# Fitting an antibody to the strands of a DUF2283 protein

A surface crowded with charged side chains is comfortable in water, and a binder that covers it must make up for the water it displaces. That is the problem posed by this DUF2283 domain-containing protein from the TACK group, where charged, apolar and aromatic residues lie side by side on strands and short loops.

Target sequence: MPVEFHVKYDKSVDALYIRLRDGRIVESDEVTPGIIVDFNENNEVIGIEILQVSKRKLDLLKLLMEGPEALVAIA

The binder is an antibody Fv with a heavy chain (HC) and a light chain (LC), each numbered sequentially.

Starting design: VH: QVQLVQSGAEVKKPGASVKVSCKASGYFFDLYNINWMRQAPGQGLEWMGWINPDNGDTKYADKFQGRVTFTLDTSISTAYMELSRLRSDDTAVYYCARSPDYGDGLAYWGQGTLVTVSS VL: DVVMTQSPLSLPVTLGQPASISCRSSQSLLNSNGNNLLHWYLQKPGQSPQLLIYKASKRFSGVPDRFSGSGSGTDFTLKISRVEAEDVGVYYCMQSLELPYTFGQGTKLEIK

The predicted pose of the binder on its target:
């Protein structure tokens, strides 16, 4: 089954957002400094906000192969 | 880094209106609500409401319903709070803070804007 | 509205000693996801409130580990294991389960 997620990066704010699902963000949890996981009303992950992206070593291939959970460890 | 920078202090007479701005940076403005709180001198914190930048929805605490309006200018990532028919007991420091749609902690606050209402 | 009641309202503490602040809500703050929507803030003199603890027990980024939160439902506690001079200020609990969001009255922590 193909996996699809949408990625938004804005250099002017130095932030990356990875959206996994449509829906409202009803809760957030900062799992490591500057990495915030967003949840819907059913406790499903909607997306991941990554702040200060330029200061991080992001591995896009690892993201594709292992899923967004791999980004939690980059802090 | 997430920053919320508010407009400067204001002095108003009773019956006037005040409009406080809150300019956001360091994140995608449309992903999170902007909350407004106030704190009268020497007093505790009071939540006034929030606005959702994604769709423009607002919630106002009942105490402020009819006197407060939240608006946005998304082209400059800025939220506004306008409080009308000011009274002396509206003298307070007004804060903005970002949050998700519901009930998470308010992690990122503006520096506050003192509004003084005196005759 | 959910009423948040803090005690004590004034808390003089000797440097290096522990401190404890209680917050009680008029109804359970537990949401359907199993999280207690109770948060702790410190407002240092002349500053904006800063988040210390969110969802009752989770320490926010950059907050020293001498701060801890506990409790569930209606009874919550913020603890400082060893008070430092920089901890002076007013501590607030806040609930975010129901609108309007409401704060406790504040606990003023001072070094005696």
């Amino acid at each position: 089954m193909p996996v699809e997620f949408h990625v938004k990066y804005d250099k002017s704010v130095d932030a990356l957002y990875i959206r996994l699902r449509d829906g409202r963000i009803v809760e957030s949890d900062e799992v490591t400094p500057g990495i915030i996981v967003d949840f819907n009303e059913n406790n499903e992950v909607i997306g991941i906000e990554i702040l200060q992206v330029s200061k991080r070593k992001l591995d896009l291939l690892k993201l594709l192969m292992e899923g967004p959970e791999a980004l939690v460890a980059i802090a | 880094q997430v920053q919320l920078v508010q407009s400067g202090a204001e002095v108003k007479k009773p019956g006037a209106s005040v409009k406080v701005s809150c300019k956001a940076s360091g994140y995608f403005f449309d992903l999170y609500n902007i909350n407004w709180m106030r704190q009268a001198p020497g007093q505790g914190l009071e939540w006034m409401g929030w606005i959702n930048p994604d769709n423009g929805d607002t919630k106002y605490a009942d105490k402020f319903q009819g006197r407060v309006t939240f608006t946005l200018d998304t082209s400059i990532s800025t939220a506004y709070m306008e409080l009308s028919r000011l009274r002396s007991d509206d003298t307070a420091v007004y804060y903005c803070a970002r949050s998700p749609d519901y009930g998470d902690g308010l992690a990122y606050w503006g520096q506050g804007t003192l509004v003084t209402v005196s005759s | 509205d959910v009423v948040m009641t803090q005690s004590p309202l004034s808390l003089p503490v000797t440097l290096g000693q522990p401190a404890s602040i209680s917050c009680r809500s008029s109804q359970s703050l537990l949401n359907s996801n199993g999280n207690n929507l109770l948060h702790w803030y410190l407002q240092k003199p002349g500053q904006s409130p800063q988040l210390l603890i969110y969802k009752a027990s989770k320490r926010f980024s950059g907050v020293p580990d001498r701060f801890s939160g506990s409790g569930s439902g209606t009874d919550f506690t913020l603890k400082i294991s060893r008070v430092e001079a920089e901890d002076v200020g007013v501590y607030y609990c806040m609930q975010s389960l129901e609108l309007p969001y409401t704060f406790g009255q504040g606990t003023k922590l001072e070094i005696k």

Every statement about binding rests on a predicted score for the interface, and the structures too are computed, not measured. Each mutant is made from, and compared with, the parent sequence, meaning the best design so far.

## CDR-H1 and the light-chain loops

What does LC Asn35→Phe do in CDR-L1? It is predicted to diminish binding. A small polar amide becomes an aromatic ring, but neither the starting design nor the mutant can be placed reliably on the target, so no contact explains the result.

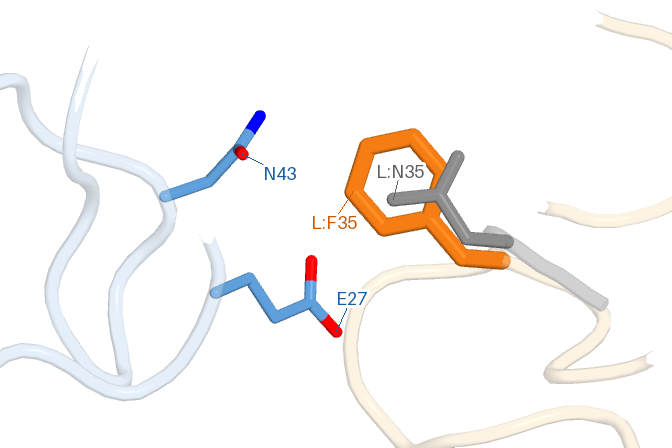
LC Asn35→Phe, with the old side chain in gray, the new one in orange, and target Glu27 and Asn43 in blue. Dashes in these pictures mark polar contacts in a single prediction; only those that persist from model to model count as bonds in the text.

How does HC Phe28→Ile + LC Asn33→Asp + LC Asn35→Phe fare? This mutant is inferior by the score. It removes a ring from CDR-H1 while adding a ring and a negative charge to CDR-L1. Its placement remains uncertain, and the three effects cannot be separated.

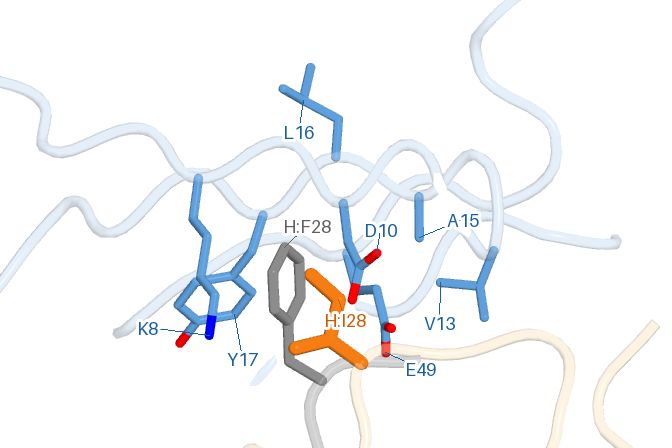
HC Phe28→Ile beside target residues including Lys8, Ala15, Tyr17 and Glu49.

What comes of HC Phe28→Glu + LC Asn33→Tyr + LC Phe60→Tyr? The combination is predicted to be deleterious. CDR-H1 gains a carboxylate, CDR-L1 a phenol and CDR-L2 a hydroxyl, with no dependable model of the complex to show what they meet.

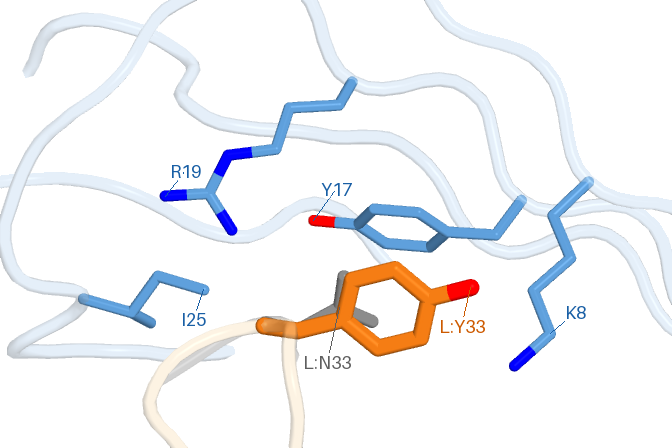
LC Asn33→Tyr near target Lys8, Tyr17, Arg19 and Ile25, with the old binder overlaid on the new pose.

## The heavy-chain loops

Does HC Phe28→Ile + HC Asp57→Thr + HC Pro100→Ser change the picture? It is predicted to diminish binding. The substitutions take a ring from CDR-H1, a charge from CDR-H2 and a backbone restraint from CDR-H3. The antibody still has no settled position, so the cause is unknown.

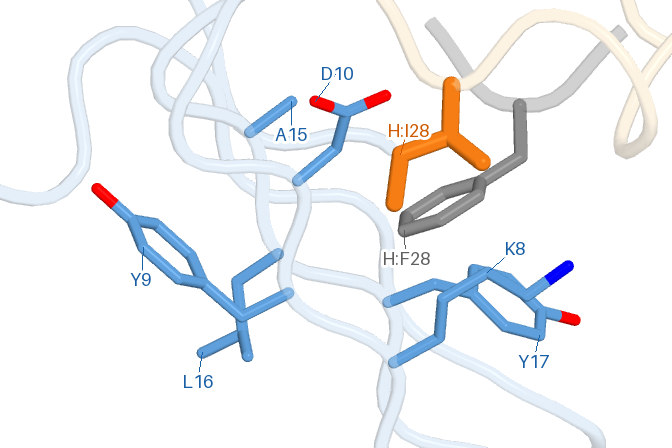
HC Phe28→Ile with target Lys8, Tyr9, Asp10, Ala15, Leu16 and Tyr17.

What about HC Phe28→Val alone? By the score, it is inferior to the parent sequence. This suggests that a small branched side chain is a poor replacement for the ring, though there are no trustworthy contacts to say why.

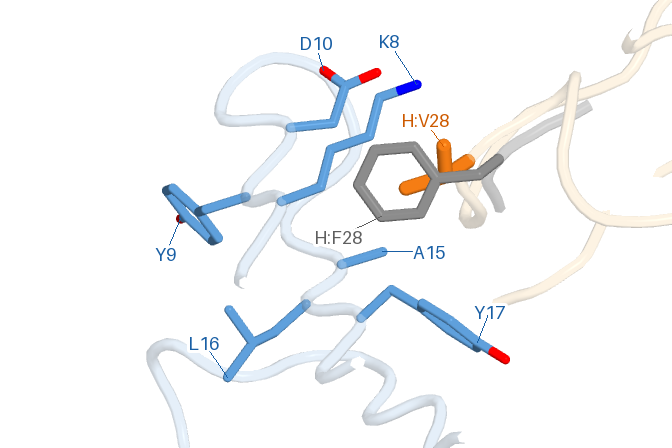
HC Phe28→Val with target Lys8, Tyr9, Asp10, Ala15, Leu16 and Tyr17.

What happens with HC Pro100→Arg in CDR-H3? It is predicted to boost binding, and the mutant becomes the parent sequence. With proline there is no reliable docking, whereas arginine forms a salt bridge with target Asp38 and a hydrogen bond to target Ser28, both on strands. Its long, positively charged side chain plausibly anchors the loop on this acidic surface.

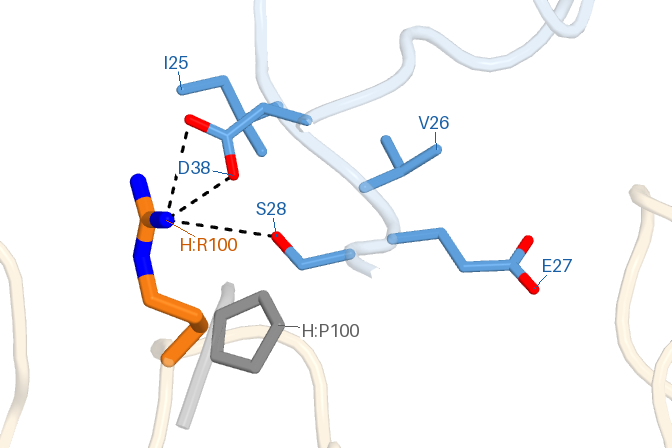
HC Pro100→Arg with target Ile25, Val26, Glu27, Ser28 and Asp38.

Where does HC Asp101→Leu + HC Gly105→Lys + LC Asn33→Asp lead? The mutant is far superior by the score, and all three substitutions are carried forward. In CDR-H3, Asp101 only grazes target Ile25, while leucine rests against target Val26. HC Gly105 has no steady partner, while lysine hydrogen-bonds to the backbone of target Ser28. In CDR-L1, residue 33 gives up its hydrogen bond to target Glu27.

The neighbours shift too. HC Tyr102 loses its contacts with target Val26, Glu27 and Ser28, but HC Arg100 settles against target Ser28, LC Tyr54 meets target Asp29, and LC Lys58 pairs with target Glu27. A more positive CDR-H3 probably suits this acidic strand, although no single substitution can take the credit.

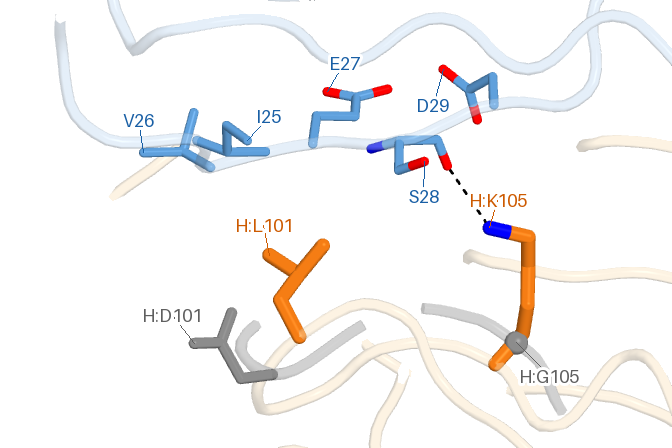
HC Asp101→Leu + HC Gly105→Lys along target Ile25 through Asp29.

How does HC Arg100→Pro + HC Leu101→Lys + HC Lys105→Asn compare? It is predicted to be strongly deleterious. In the parent sequence these residues supply the salt bridge to target Asp38, packing against target Val26 and a hydrogen bond to the backbone of target Ser28. With all three replaced, the model no longer places the antibody with confidence.

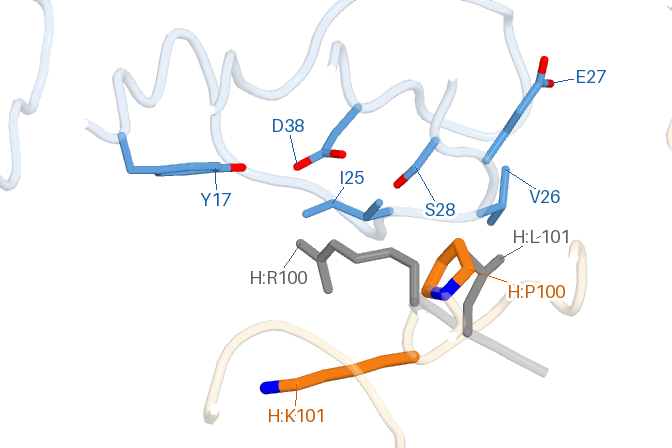
HC Arg100→Pro + HC Leu101→Lys near target Tyr17, Val26, Ser28 and Asp38.

What is the effect of HC Tyr32→Asp in CDR-H1? It is predicted to diminish binding sharply. Tyrosine lies against target Glu49 and hydrogen-bonds to it, whereas aspartate makes no lasting contact. The short carboxylate probably lacks the reach and may be repelled by the glutamate. A new salt bridge from HC Arg100 to that same glutamate does not compensate.

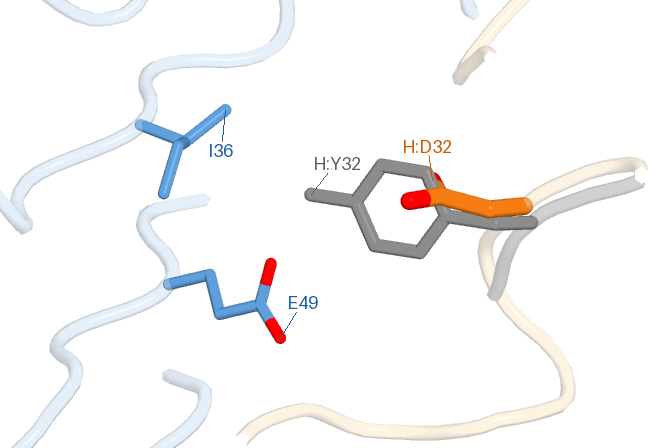
HC Tyr32→Asp with target Ile36 and Glu49.

And HC Tyr32→Leu, which adds no charge? This mutant is far inferior by the score and has no dependable docking. Leucine is apolar and cannot hydrogen-bond to target Glu49. Charge repulsion therefore cannot explain both results at this position, and loss of the ring with its hydroxyl is the likelier common cause.

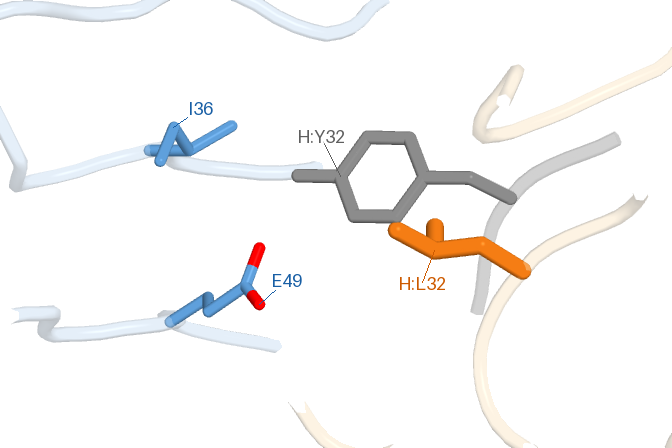
HC Tyr32→Leu with target Ile36 and Glu49.

## Around the target's Val26 to Glu30 strand

What does LC Ser61→Asp do in CDR-L2? The substitution is predicted to be deleterious. Serine sits against target Glu30, while aspartate merely brushes target Pro33. HC Lys105 also loses its hydrogen bond to target Ser28, and LC Tyr54 lets go of target Asp29. A negative charge beside two target carboxylates may push this part of the interface apart.

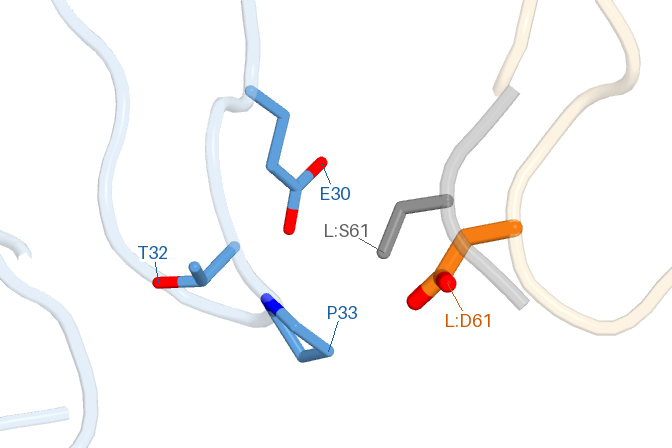
LC Ser61→Asp with target Glu30, Thr32 and Pro33.

How does CDR-H3 respond to HC Leu101→Arg? The mutant is inferior by the score. Leucine contacts target Val26, whereas arginine leans on target Ile25 instead. LC Lys55 gains contact with target Glu27, and LC Ser61 parts from target Glu30. Even near acidic residues, the apolar match with valine seems worth more here than another positive charge.

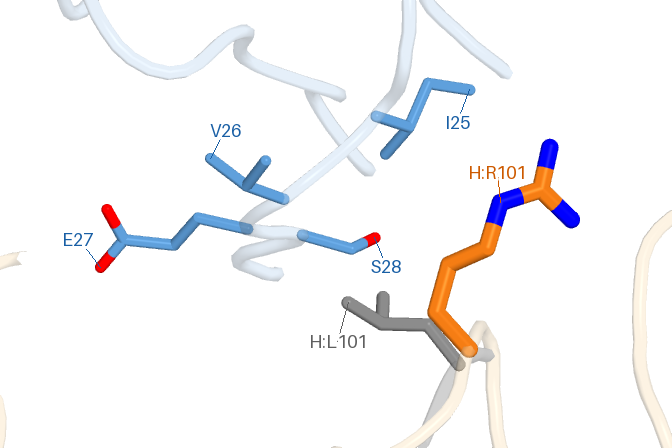
HC Leu101→Arg along target Ile25 through Ser28.

What follows from HC Leu31→Arg + HC Asp104→Ser + HC Lys105→Arg? Together they are predicted to diminish binding. In CDR-H3, Ser104 loses aspartate's faint contact with target Ser28. HC Arg105 keeps the hydrogen bond to that residue's backbone and adds a salt bridge to target Asp29, which LC Lys55 now pairs with too.

In CDR-H1, Arg31 retains leucine's contact with target Tyr17 but not with target Glu49. Nearby, HC Phe28 loses its packing against target Tyr9 and its backbone hydrogen bond to target Glu49. These losses may outweigh the new ion pairs, though the substitutions are not tested separately.

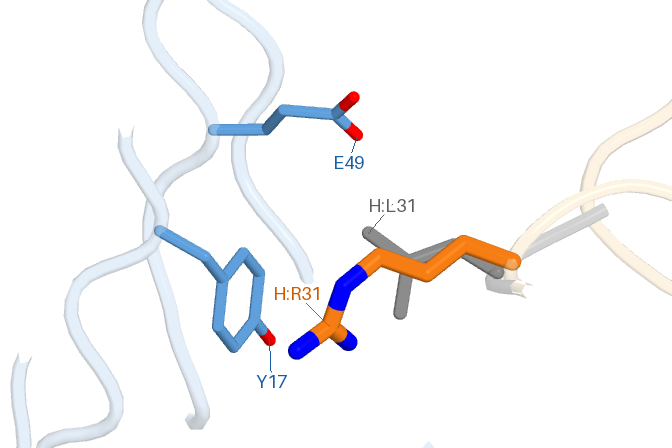
HC Leu31→Arg with target Tyr17 and Glu49.

What does LC Asn35→Phe do in the present parent sequence? It is predicted to be beneficial and is carried forward. Asparagine scarcely reaches target Glu27, while the ring lies across target Val26 and Glu27, and LC Asp33 also comes against that valine. The same substitution is inferior by the score in the starting design. A reasonable inference is that the ring helps only once other contacts hold CDR-L1 beside this strand.

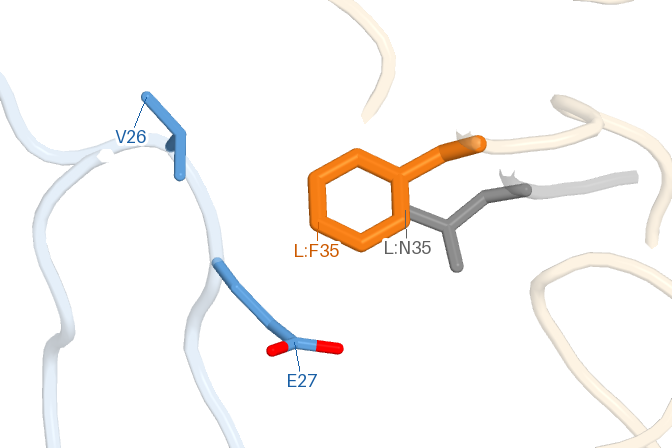
LC Asn35→Phe with target Val26 and Glu27.

How does LC Asp33→Asn + LC Lys55→Leu + LC Ser61→Thr turn out? It is predicted to be neutral, and the parent sequence stays. LC Asn33 still touches target Val26 but lacks the salt bridge to target Arg24. LC Leu55 replaces a salt bridge to target Glu27 with packing, and LC Thr61 sits against target Glu30, which serine now only skims. LC Phe35 loses contact with target Val26. The two ion pairs may contribute little, or the new packing may offset their loss.

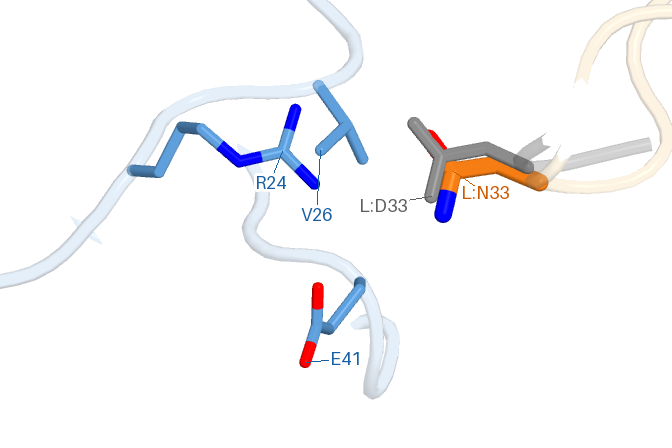
LC Asp33→Asn with target Arg24, Val26 and Glu41.

## CDR-H1, CDR-H3 and the adjoining light chain

What results from HC Phe28→Gln + HC Tyr32→Arg + LC Asp33→Asn? The set is predicted to diminish binding greatly, and the docking becomes uncertain. In the parent sequence, HC Phe28 nestles among target Lys8, Tyr9, Asp10, Ala15, Leu16, Tyr17 and Glu49. HC Tyr32 also holds that glutamate, and LC Asp33 pairs with target Arg24. Since the LC substitution also occurs in the preceding mutant, suspicion falls on replacing two rings with flexible polar side chains, though neither is isolated here.

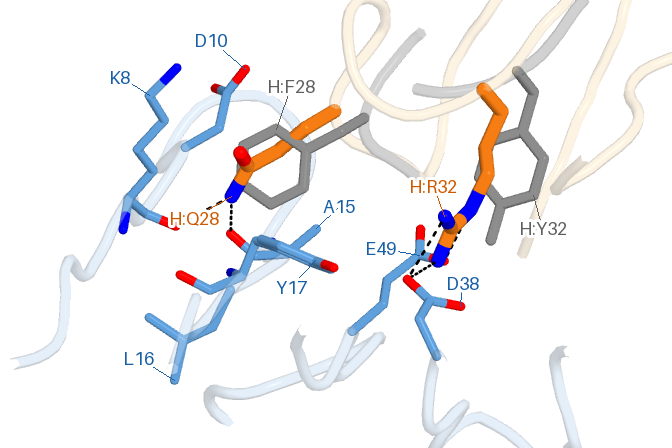
HC Phe28→Gln + HC Tyr32→Arg near target Lys8, Tyr17, Asp38 and Glu49.

What does HC Arg100→Leu do by itself? It is predicted to be strongly deleterious. Arginine rests against target Ser28 and pairs with target Asp38, while the leucine mutant cannot be placed reliably. Leucine, like arginine, is free of proline's backbone restraint, so arginine's advantage probably lies in its charge and reach.

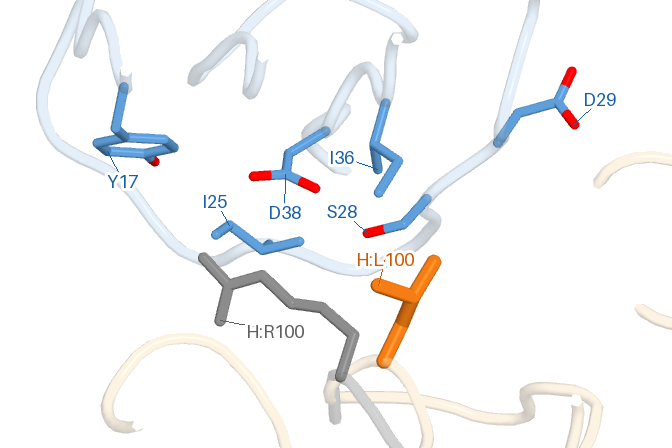
HC Arg100→Leu near target Tyr17, Ser28, Ile36 and Asp38.

How does HC Tyr27→Leu + HC Leu101→Trp + LC Tyr54→Trp fare? It is far inferior by the score. In CDR-H1, residue 27 makes only glancing contacts in either form. HC Trp101 spreads beyond target Val26 onto Ile25 and Glu27. In the LC framework, Trp54 touches target Glu27 and Asp29 but lacks tyrosine's hydrogen bond to the latter.

HC Arg100 and LC Lys55 gain contacts, yet LC Asp33 parts from target Val26, LC Phe35 from target Glu27, and LC Lys58 from target Asp29. The bulky indoles may disturb the light chain's fit, but the blame cannot be assigned to one substitution.

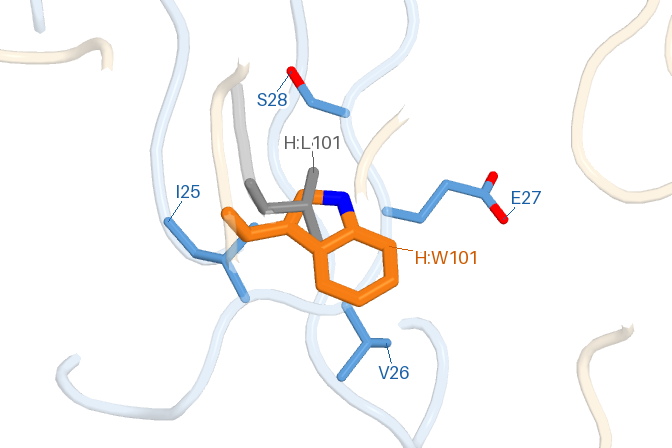
HC Leu101→Trp along target Ile25 through Ser28.

## The whole interface

The best design carries HC Pro100→Arg + HC Asp101→Leu + HC Gly105→Lys + LC Asn33→Asp + LC Asn35→Phe. It is far superior to the start by the score, and its interface is modelled with confidence.

Final design: VH: QVQLVQSGAEVKKPGASVKVSCKASGYFFDLYNINWMRQAPGQGLEWMGWINPDNGDTKYADKFQGRVTFTLDTSISTAYMELSRLRSDDTAVYYCARSRLYGDKLAYWGQGTLVTVSS VL: DVVMTQSPLSLPVTLGQPASISCRSSQSLLNSDGFNLLHWYLQKPGQSPQLLIYKASKRFSGVPDRFSGSGSGTDFTLKISRVEAEDVGVYYCMQSLELPYTFGQGTKLEIK

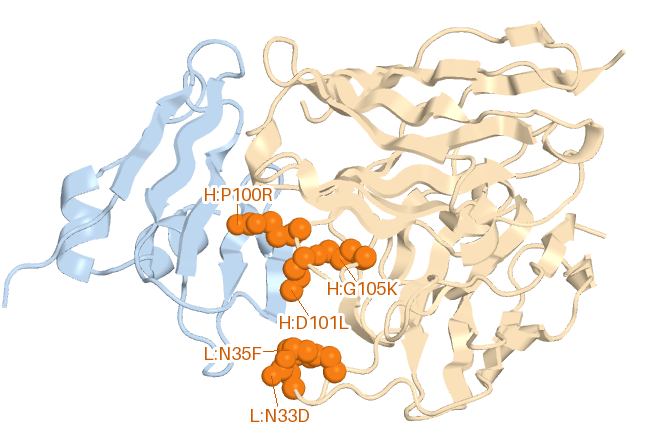
The whole final complex, with the target in pale blue, the binder in pale orange and side chains that differ from the start as orange spheres.

In CDR-H1, the predictions favor aromatic side chains: Phe28 in the patch around target Ala15 and Tyr17, and Tyr32 hydrogen-bonded to target Glu49. HC Leu31 adds packing, and HC Asp30 pairs with target Lys8. In CDR-H3 they favor Arg100 reaching target Asp38 and a medium-sized apolar Leu101 against target Val26. Hydrogen bonds from HC Lys105 to the backbone of target Ser28 and from HC Tyr108 to target Glu30 accompany these.

With those loops in place, the predictions favor a ring at LC position 35, over target Val26 and Glu27. LC Tyr54 and Lys58 engage the same strand's acids, while the salt bridges of LC Asp33 and Lys55 appear replaceable.

The changes to avoid, by these predictions, are removing HC Arg100 or the rings at HC positions 28 and 32, placing an acid at LC position 61, and probably crowding the strand with tryptophans. Positive charge is favored where it meets a specific partner without costing existing packing.